Substitutions in a minibinder against FliS

The target was the flagellar secretion chaperone FliS from Actinomycetes.

Target sequence: MTYPPPGAARARYLADSISTASPARLLVMLYDRLVQDIAQGEQAIREGNRLLAGERLMHAQDIISELLATLDLTAWDGAENVAALYRWMLSELVQANIKQDAGKAASTLELANELRDAWREAAMAVGSA

Starting binder sequence: MTKEERKKAVEELRKELDEIIESNSDLSPEELAQLIFDLQLGVHSSPEFAASLGRKFFGFERR

The two are predicted to dock like this:
């Protein structure tokens, strides 16, 4: 009898958690990770750690690309405005990494927080309705 | 995109979410959550989508 590798056990736990998550939880998980990545990228820039900054900011770009790809442009009037925000964030994160510009990362982080808060407030309102 | 434009877009998002919630008060909280968050996700939560998130964004590895 062999024990599963630690990574395999953790992977099964995470997959079970994600596969049973409500749409609200999935979206908040994505946004929480996005905010974390941008914040860590900004801090890495301020500390002069270009390699870590690149790793975190590129992971943030991957999350935003997924959000943009999954956005339903036909379901509601505001979808194009949200898509424009995602495109702006992608451009700013690329530039923040190229220029090692902590200010661009910080401005992008501010927007990511505002978007996350909007969805979290909707989740709270749903719970009280 | 200017800061003013970004703030307006977020404000409009908040308003539209509030309007959808108010207009659908006859739905259960679970149904309303599904309606609201599918606006962003586009595809309902499925095992295939959840597995792809695990692989892509949360450190999930298959070896």
């Amino acid at each position: 009898m062999t024990y599963p590798p630690p990574g395999a056990a953790r992977a099964r736990y995470l997959a079970d958690s994600i596969s049973t998550a409500s749409p609200a939880r999935l979206l908040v998980m994505l946004y929480d990770r996005l905010v974390q990545d941008i914040a860590q990228g900004e801090q890495a820039i301020r500390e002069g750690n270009r390699l870590l900054a690149g790793e975190r900011l590129m992971h943030a770009q991957d999350i935003i690309s997924e959000l943009l790809a999954t956005l339903d442009l036909t379901a509601w009037d505001g979808a194009e405005n949200v898509a424009a925000l995602y495109r702006w964030m992608l451009s700013e994160l690329v530039q923040a990494n190229i220029k090692q510009d902590a200010g661009k990362a910080a401005s992008t982080l501010e927007l990511a927080n505002e978007l996350r808060d909007a969805w979290r407030e909707a989740a709270m309102a749903v719970g009280s309705a | 995109m200017t800061k003013e434009e970004r703030k307006k877009a977020v404000e409009e998002l908040r308003k539209e979410l509030d309007e959808i919630i108010e207009s659908n008060s006859d739905l259960s909280p679970e149904e309303l959550a599904q309606l609201i968050f599918d606006l962003q996700l586009g595809v309902h939560s499925s095992p295939e989508f959840a597995a792809s998130l695990g692989r892509k964004f949360f450190g999930f590895e298959r070896r």

Nothing was measured experimentally; all structures and binding effects were computational predictions.

1. The first mutant changed binder Phe37 to Val, Leu39 to Ala, Phe57 to Tyr and Phe60 to Glu. Predicted affinity was about the same, and the starting design was kept. In helix 2, Val37 no longer reached target Trp119, Ala122 or Ala123, and Ala39 lost its packing against target Trp76. Glu60, in the terminal loop, left the target surface. In helix 3, Tyr57 added hydrogen bonds to target Glu66 and the Asp62 backbone, which may have offset these losses.

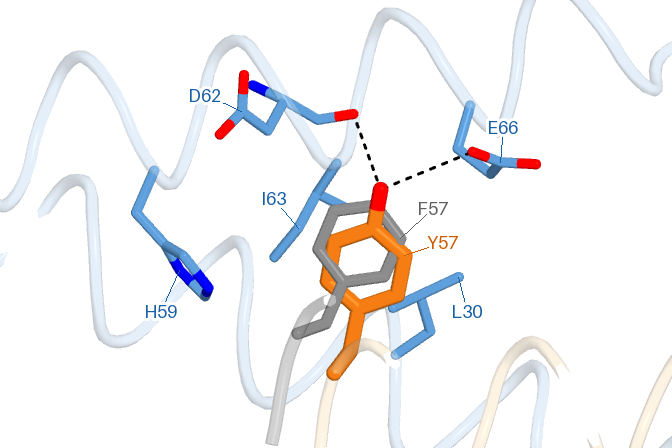
Binder Phe57 to Tyr near target Leu30, Asp62 and Glu66, with the old side chain gray, the new one orange and target residues blue. In every panel, a dashed line is a polar contact in that particular model; the text counts only contacts that most of the models share.

2. Binder Leu13 to Val, Leu32 to Met, Leu39 to Met and Lys56 to Arg together lowered predicted affinity and were dropped. In helix 1, the shorter Val13 still met target Trp76 and Val82 but lost Ala118 and Trp119. Met39 gave up a backbone hydrogen bond to target Trp76, while Met32 and Arg56 preserved the earlier contacts. Poorer filling of the hydrophobic surface under position 13 was a plausible cause.

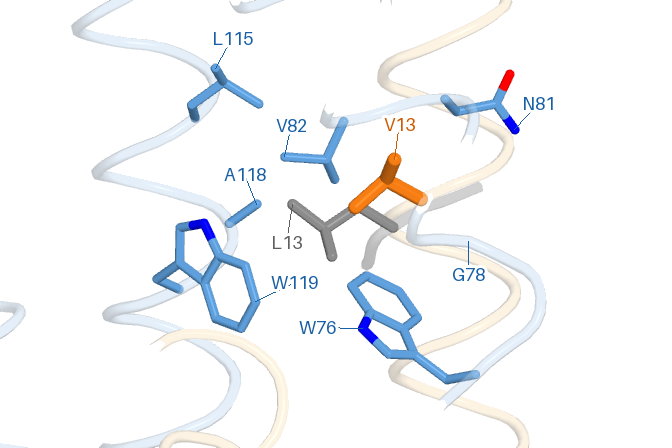
Binder Leu13 to Val among target Trp76, Val82, Ala118 and Trp119.

3. Lys3 to Trp and Arg14 to Trp, both in binder helix 1, were strongly disfavored by the calculation. Lys3 had formed a salt bridge with target Glu110, and Arg14 another with Glu121. Bulky, neutral tryptophans could replace neither charge pair, although the mutant could not be placed reliably enough to examine its contacts.

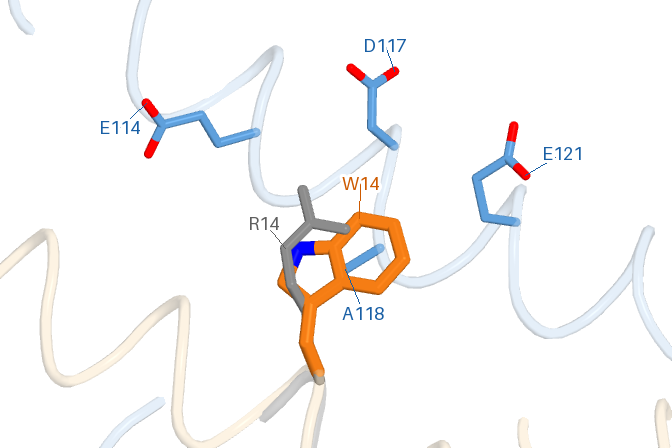
Binder Arg14 to Trp beside target Glu114, Ala118 and Glu121.

4. With binder Glu16 to Asp and Pro29 to Ile, predicted affinity hardly moved, so neither was retained. Asp16 exchanged hydrogen bonds to the backbone of target Asp77 and Gly78 for one to Trp76, and no longer sat near the like charge of Asp77. Ile29 made fuller contact with target Val126, but binder Leu13 lost contact with target Trp76. Gains and losses appeared to cancel.

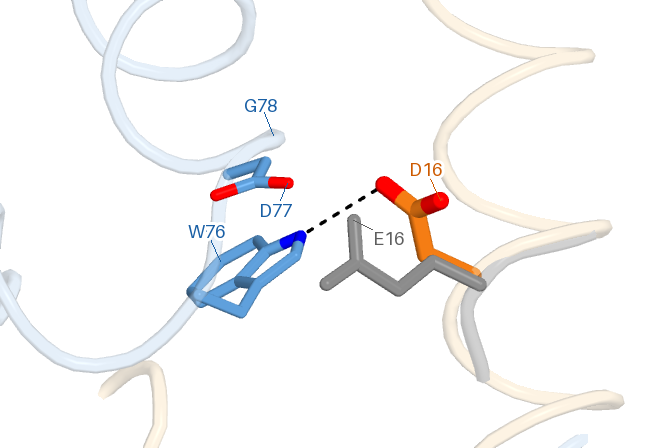
Binder Glu16 to Asp beside target Trp76, Asp77 and Gly78.

5. Binder Leu17 to Ala was paired with Phe60 to Val, and predicted affinity was far lower. Leu17 in helix 1 had rested against target Trp119 and Ala122, and Phe60 against target Ala11 and Ala15. No dependable bound structure emerged. Because Phe60 had been replaced without net cost in mutant 1, removal of the leucine's hydrophobic bulk was the likelier explanation.

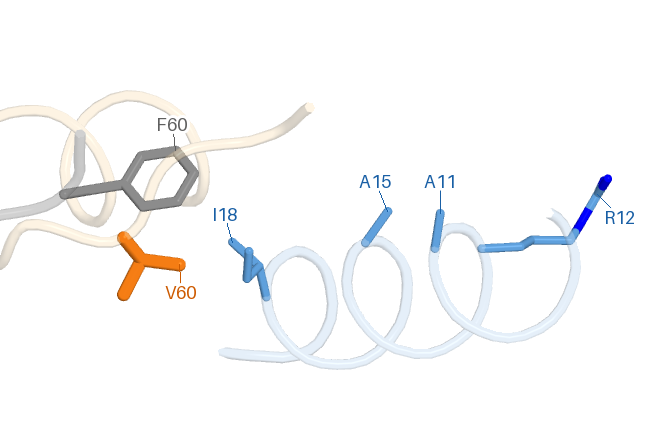
Binder Phe60 to Val near target Ala11, Ala15 and Ile18.

6. The calculation was indifferent to binder Glu16 to Ala with Asp38 to Asn, and the starting design remained the best design so far. Ala16 still touched target Trp76 but lost both the hydrogen bonds to the adjoining backbone and the proximity to negatively charged Asp77. Position 38 stayed at the fringe of the interface. The glutamate's polar contacts seemed to bring little net benefit.

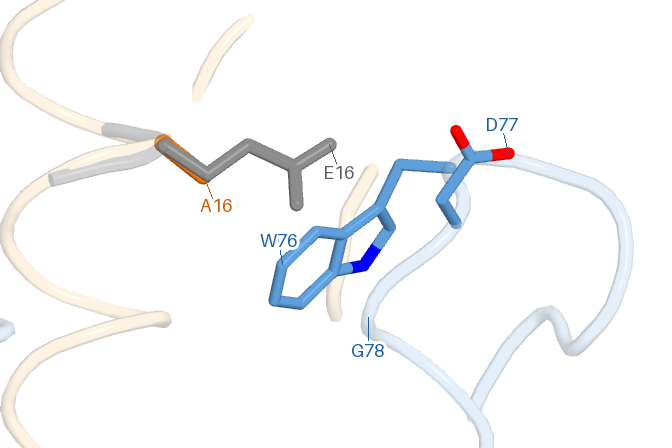
Binder Glu16 to Ala next to target Trp76, Asp77 and Gly78.

7. Changing binder Arg6 to Lys and Gln40 to Ser gave a much lower predicted affinity, with no trustworthy placement on the target. Arg6 had lain against target Leu85 and Trp88. Gln40, in helix 2, had fitted against target Leu27 and Trp119 while hydrogen bonding to Thr70, Tyr86 and the Leu67 backbone. Serine was probably too short to span this site, though its effect was not separated from the lysine's.

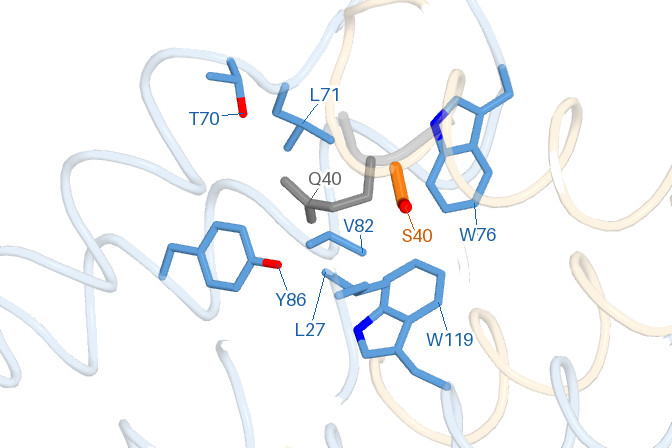
Binder Gln40 to Ser among target Leu27, Thr70, Tyr86 and Trp119.

8. Binder Glu11 to Ala and Phe37 to Ala were favored by the calculation, and this mutant became the best design so far. Position 11 had no lasting target contact in either form. Ala37 kept target Pro23 and Ala24 but gave up Leu27, Trp119, Ala122 and Ala123. Meanwhile binder Ile36 gained target Ala122, and binder Leu39 gained target Trp119. Removing the ring may have let helix 2 settle differently, but neither substitution was tested alone.

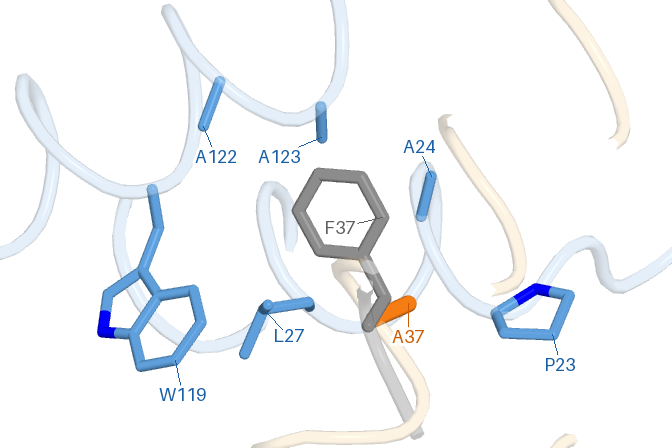
Binder Phe37 to Ala near target Pro23, Ala24, Leu27 and Trp119.

9. Binder Ala33 to Leu and Gly54 to Val were added next. Predicted affinity was higher, and both were carried forward. Where Ala33 had only grazed the target, Leu33 in helix 2 lay against its Ser22, Ala24, Ala123 and Val126. In helix 3, Val54 reached target Ile18 and Leu26, which glycine had not engaged. Both substitutions plausibly helped by covering nonpolar surface with larger aliphatic side chains.

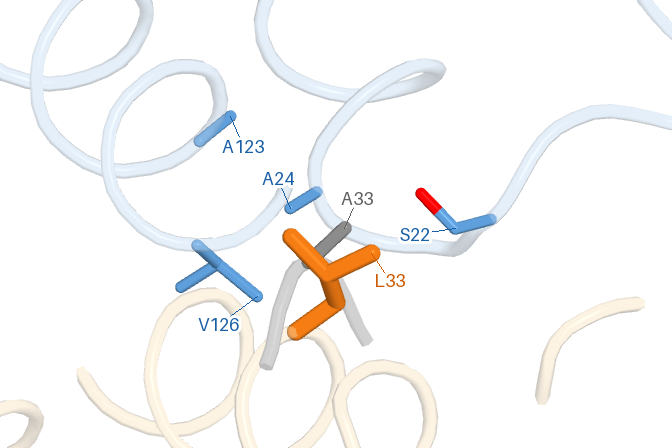
Binder Ala33 to Leu among target Ser22, Ala24, Ala123 and Val126.

10. The combination of binder Ile36 to Asn and Pro47 to Ile was heavily disfavored by the calculation. Asn36 stayed against target Trp119 but lost Ala122, whereas position 47 kept its contact with target Pro23. Binder Leu17 also lost target Ala118. A polar amide on this hydrophobic patch probably paid for shedding water without finding a hydrogen bond partner.

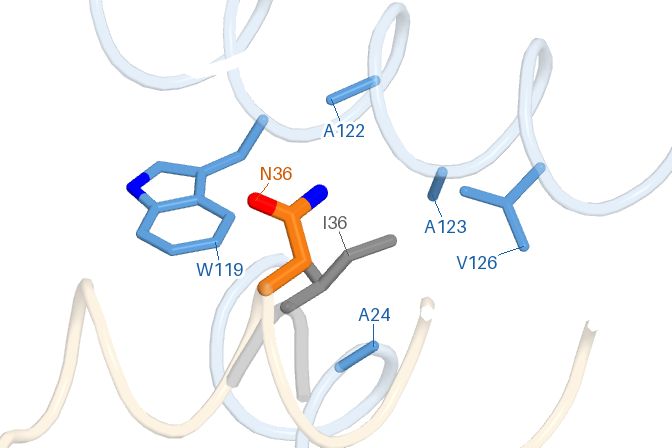
Binder Ile36 to Asn near target Ala24, Trp119 and Ala122.

11. This mutant combined binder Pro29 to Asp, Leu41 to Phe, Lys56 to Arg and Phe58 to Asn. It had higher predicted affinity and became the best design so far. At the end of helix 2, Phe41 lay against target Leu27 and Thr70, where leucine had by then only brushed Thr70. Neighboring Gln40 gained contact with target Leu71 and a backbone hydrogen bond with Asp72. Asp29 met target Val126, and Arg56 maintained the salt bridge to target Glu66. A closer fit of helix 2 may have outweighed the loss of Phe58's packing against target Leu14, Met29 and Arg33.

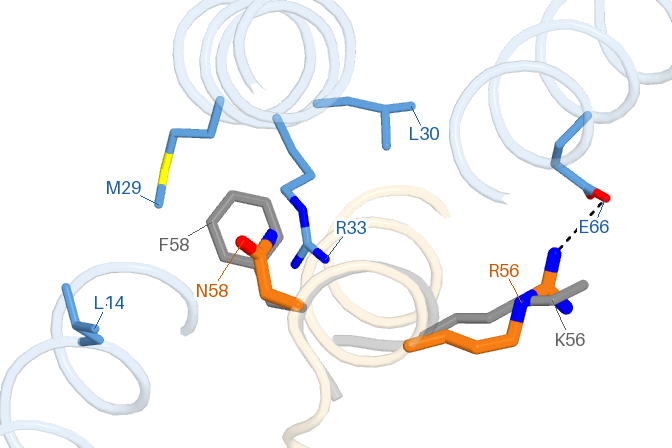
Binder Phe58 to Asn and Lys56 to Arg near target Leu14, Met29, Arg33 and Glu66.

12. After binder Ile36 to Met and Phe41 to Thr, predicted affinity was lower. Met36 traded target Ala24 and Trp119 for Val126, and the small Thr41 lost target Leu27 and most of its contact with Thr70. Binder Gln40 also lost its hydrogen bond to target Thr70. Either substitution could have loosened helix 2, and neither was kept.

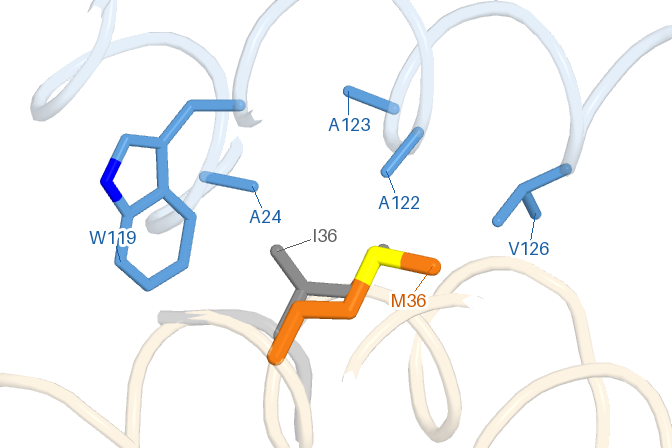
Binder Ile36 to Met among target Ala24, Trp119, Ala122 and Val126.

13. Binder Ile20 to Val and Pro47 to Thr left predicted affinity essentially unchanged and were not adopted. Neither residue at position 20 engaged the target consistently. Position 47, in helix 3, swapped a glancing contact with target Leu26 for a firmer one with Pro23, apparently too peripheral a change to matter.

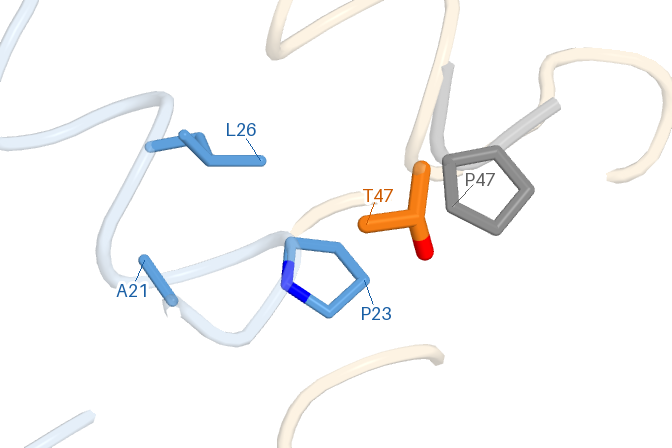
Binder Pro47 to Thr beside target Ala21, Pro23 and Leu26.

14. Binder Arg6 to Leu with Gly42 to Arg was disfavored by the calculation. Leu6 kept target Leu85 and Trp88, and Arg42 gained contact with target Asp72 and Ala75, so the contacts did not explain the result. Losing a flexible glycine in the loop after helix 2 was one possible cost.

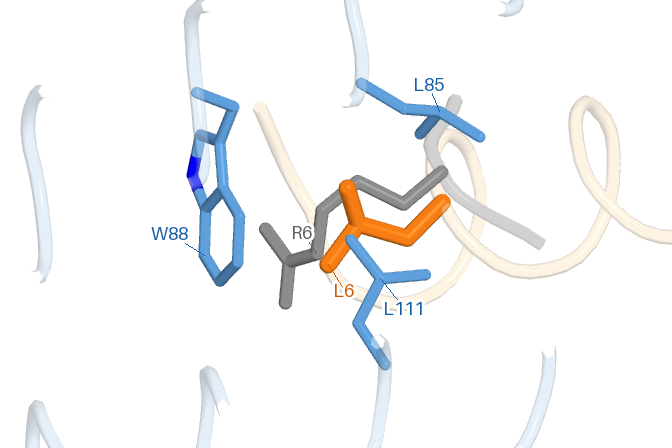
Binder Arg6 to Leu near target Leu85, Trp88 and Leu111.

15. Binder Leu33 to Tyr, Gln40 to Trp, Val43 to Tyr and Arg55 to Tyr were made together, and predicted affinity fell sharply. Trp40 hydrogen bonded to target Tyr31 and Tyr86 but lost the bonds to Leu67, Thr70 and Asp72. Tyr33 lost target Ser22, Tyr55 lost the hydrogen bond to target Ser19, and Tyr43 remained marginal. The large indole seemed a poor match for the polar network around position 40, though the other substitutions may have contributed.

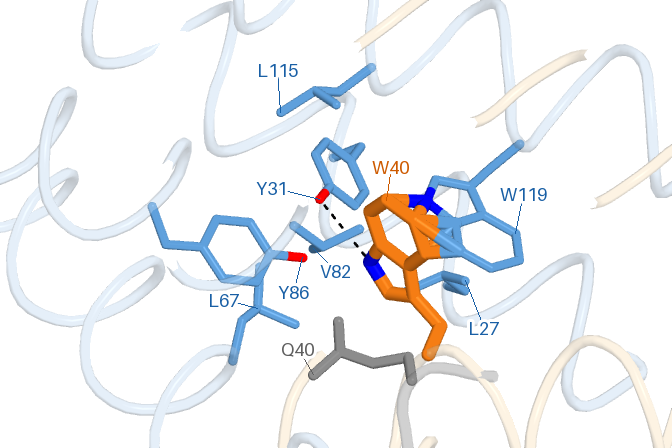
Binder Gln40 to Trp among target Leu27, Tyr31, Tyr86 and Trp119.

16. A mutant with binder Leu32 to Met, Gln40 to Glu, Val54 to Ser and Phe57 to Gln was strongly disfavored by the calculation. Ser54 withdrew from target Leu26 and Met29, and Gln57 kept only target Leu30, losing the ring's contacts with His59, Asp62, Ile63 and Glu66. Met32 still met target Val126. Glu40 retained much of the glutamine's network but put a charge among hydrophobic residues. Both that charge and the weakened helix 3 packing were likely costs.

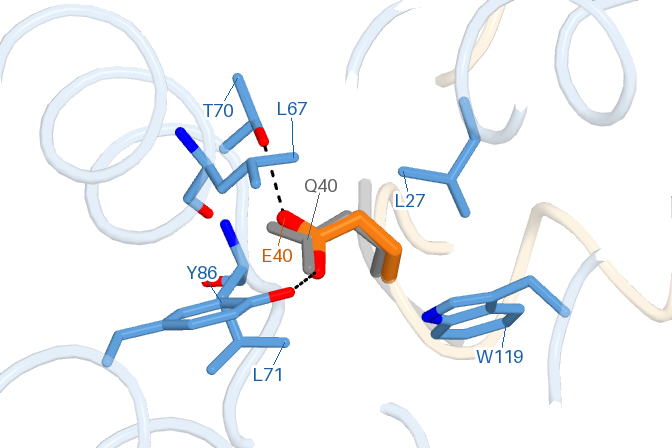
Binder Gln40 to Glu near target Leu67, Thr70, Leu71 and Tyr86.

17. For binder Arg6 to Lys with Gln40 to Ala, predicted affinity was lower than for the best design so far. Lys6 preserved the contacts with target Leu85 and Trp88. Ala40 still touched target Leu27 and Trp119 but made none of the glutamine's hydrogen bonds, which suggested that the loss arose there. The penalty was milder than in mutant 7, but the parent designs differed, so alanine and serine could not be compared directly.

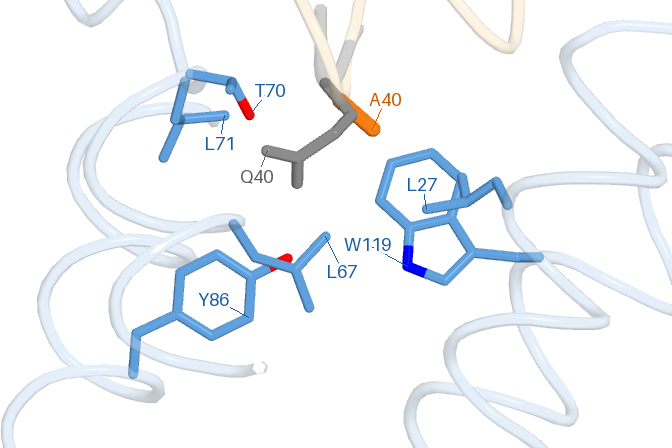
Binder Gln40 to Ala among target Leu27, Thr70, Tyr86 and Trp119.

18. Binder Leu13 to Tyr, Asp29 to Tyr, Leu33 to Gln and Phe60 to Tyr produced a far lower predicted affinity. Tyr13 added a hydrogen bond to target Trp119, Gln33 bonded to target Ser22 and nearby backbone, and Tyr60 to the backbone of target Ala15. Tyr29 stayed on target Val126, but binder Gln33 and Ile21 lost that residue, and binder Leu17 lost target Ala122. The larger Tyr13 may have displaced helix 1, with the new polar contacts failing to repay the lost hydrophobic ones.

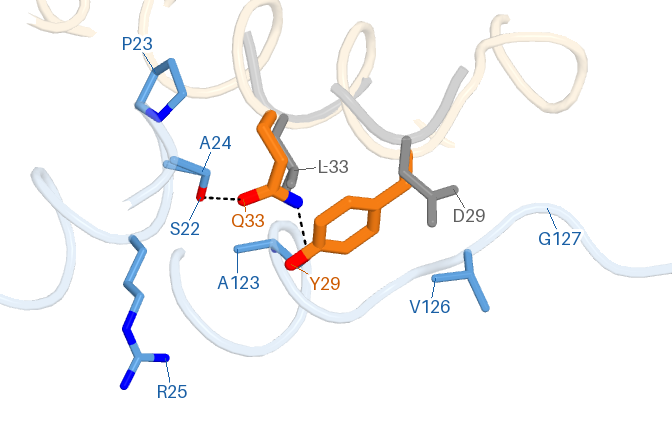
Binder Leu33 to Gln and Asp29 to Tyr near target Ser22, Ala24, Ala123 and Val126.

19. Binder Arg14 to Tyr and Gln34 to Asn were neither favored nor disfavored by the calculation, and were not kept. Tyr14 lost the salt bridge to target Glu121 but lay against both Glu121 and Ala118, while Asn34 drew back from target Pro23. The salt bridge appeared replaceable here, perhaps because the ring covered the same surface.

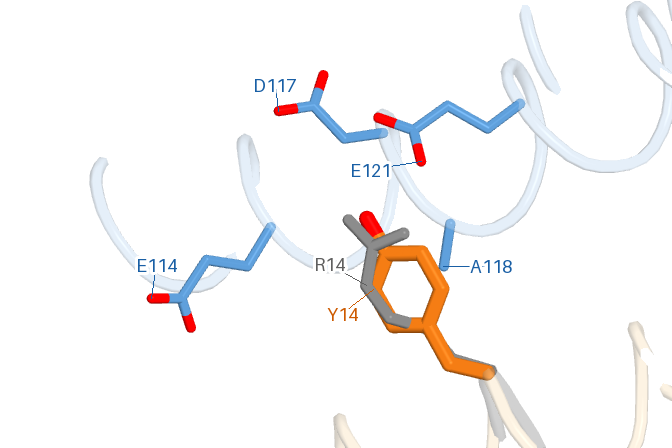
Binder Arg14 to Tyr beside target Glu114, Ala118 and Glu121.

The best design overall was mutant 11, with a far higher predicted affinity than the starting binder. It carried Glu11 to Ala, Pro29 to Asp, Ala33 to Leu, Phe37 to Ala, Leu41 to Phe, Gly54 to Val, Lys56 to Arg and Phe58 to Asn.

Final binder sequence: MTKEERKKAVAELRKELDEIIESNSDLSDEELLQLIADLQFGVHSSPEFAASLVRRFNGFERR

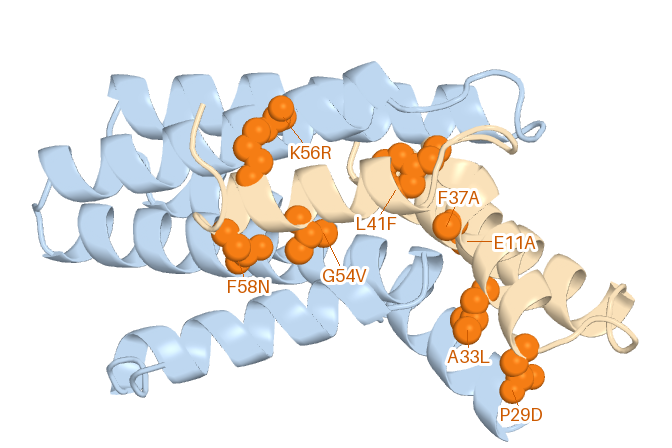
The final complex, with the target pale blue, the binder pale orange and side chains that differ from the start as orange spheres.

Since substitutions always came in groups, the preferences at single positions were inferences. The predictions favored a largely hydrophobic interface around binder Gln40, whose neutral amide could reach target Thr70, Tyr86 and the Leu67 backbone. Every mutant that made this residue smaller, bulkier or charged was disfavored. Around it, they favored medium aliphatic side chains: binder Leu13, Leu17 and Ile36 against target Trp119, binder Leu33 between target Ala24 and Val126, and binder Val54 against target Ile18 and Leu26. Phenylalanine suited binder position 41, by target Leu27, and position 57, by target Leu30 and Ile63. Alanine sufficed at position 37, and either lysine or arginine at 56 paired with target Glu66.

The calculation tolerated some changes at binder positions 14, 16, 20, 34, 38, 47, 58 and 60. It argued against shortening Leu13 or Leu17, replacing Gln40, or putting polar side chains at positions 33, 36 and 54, even where, as at 33, they added hydrogen bonds.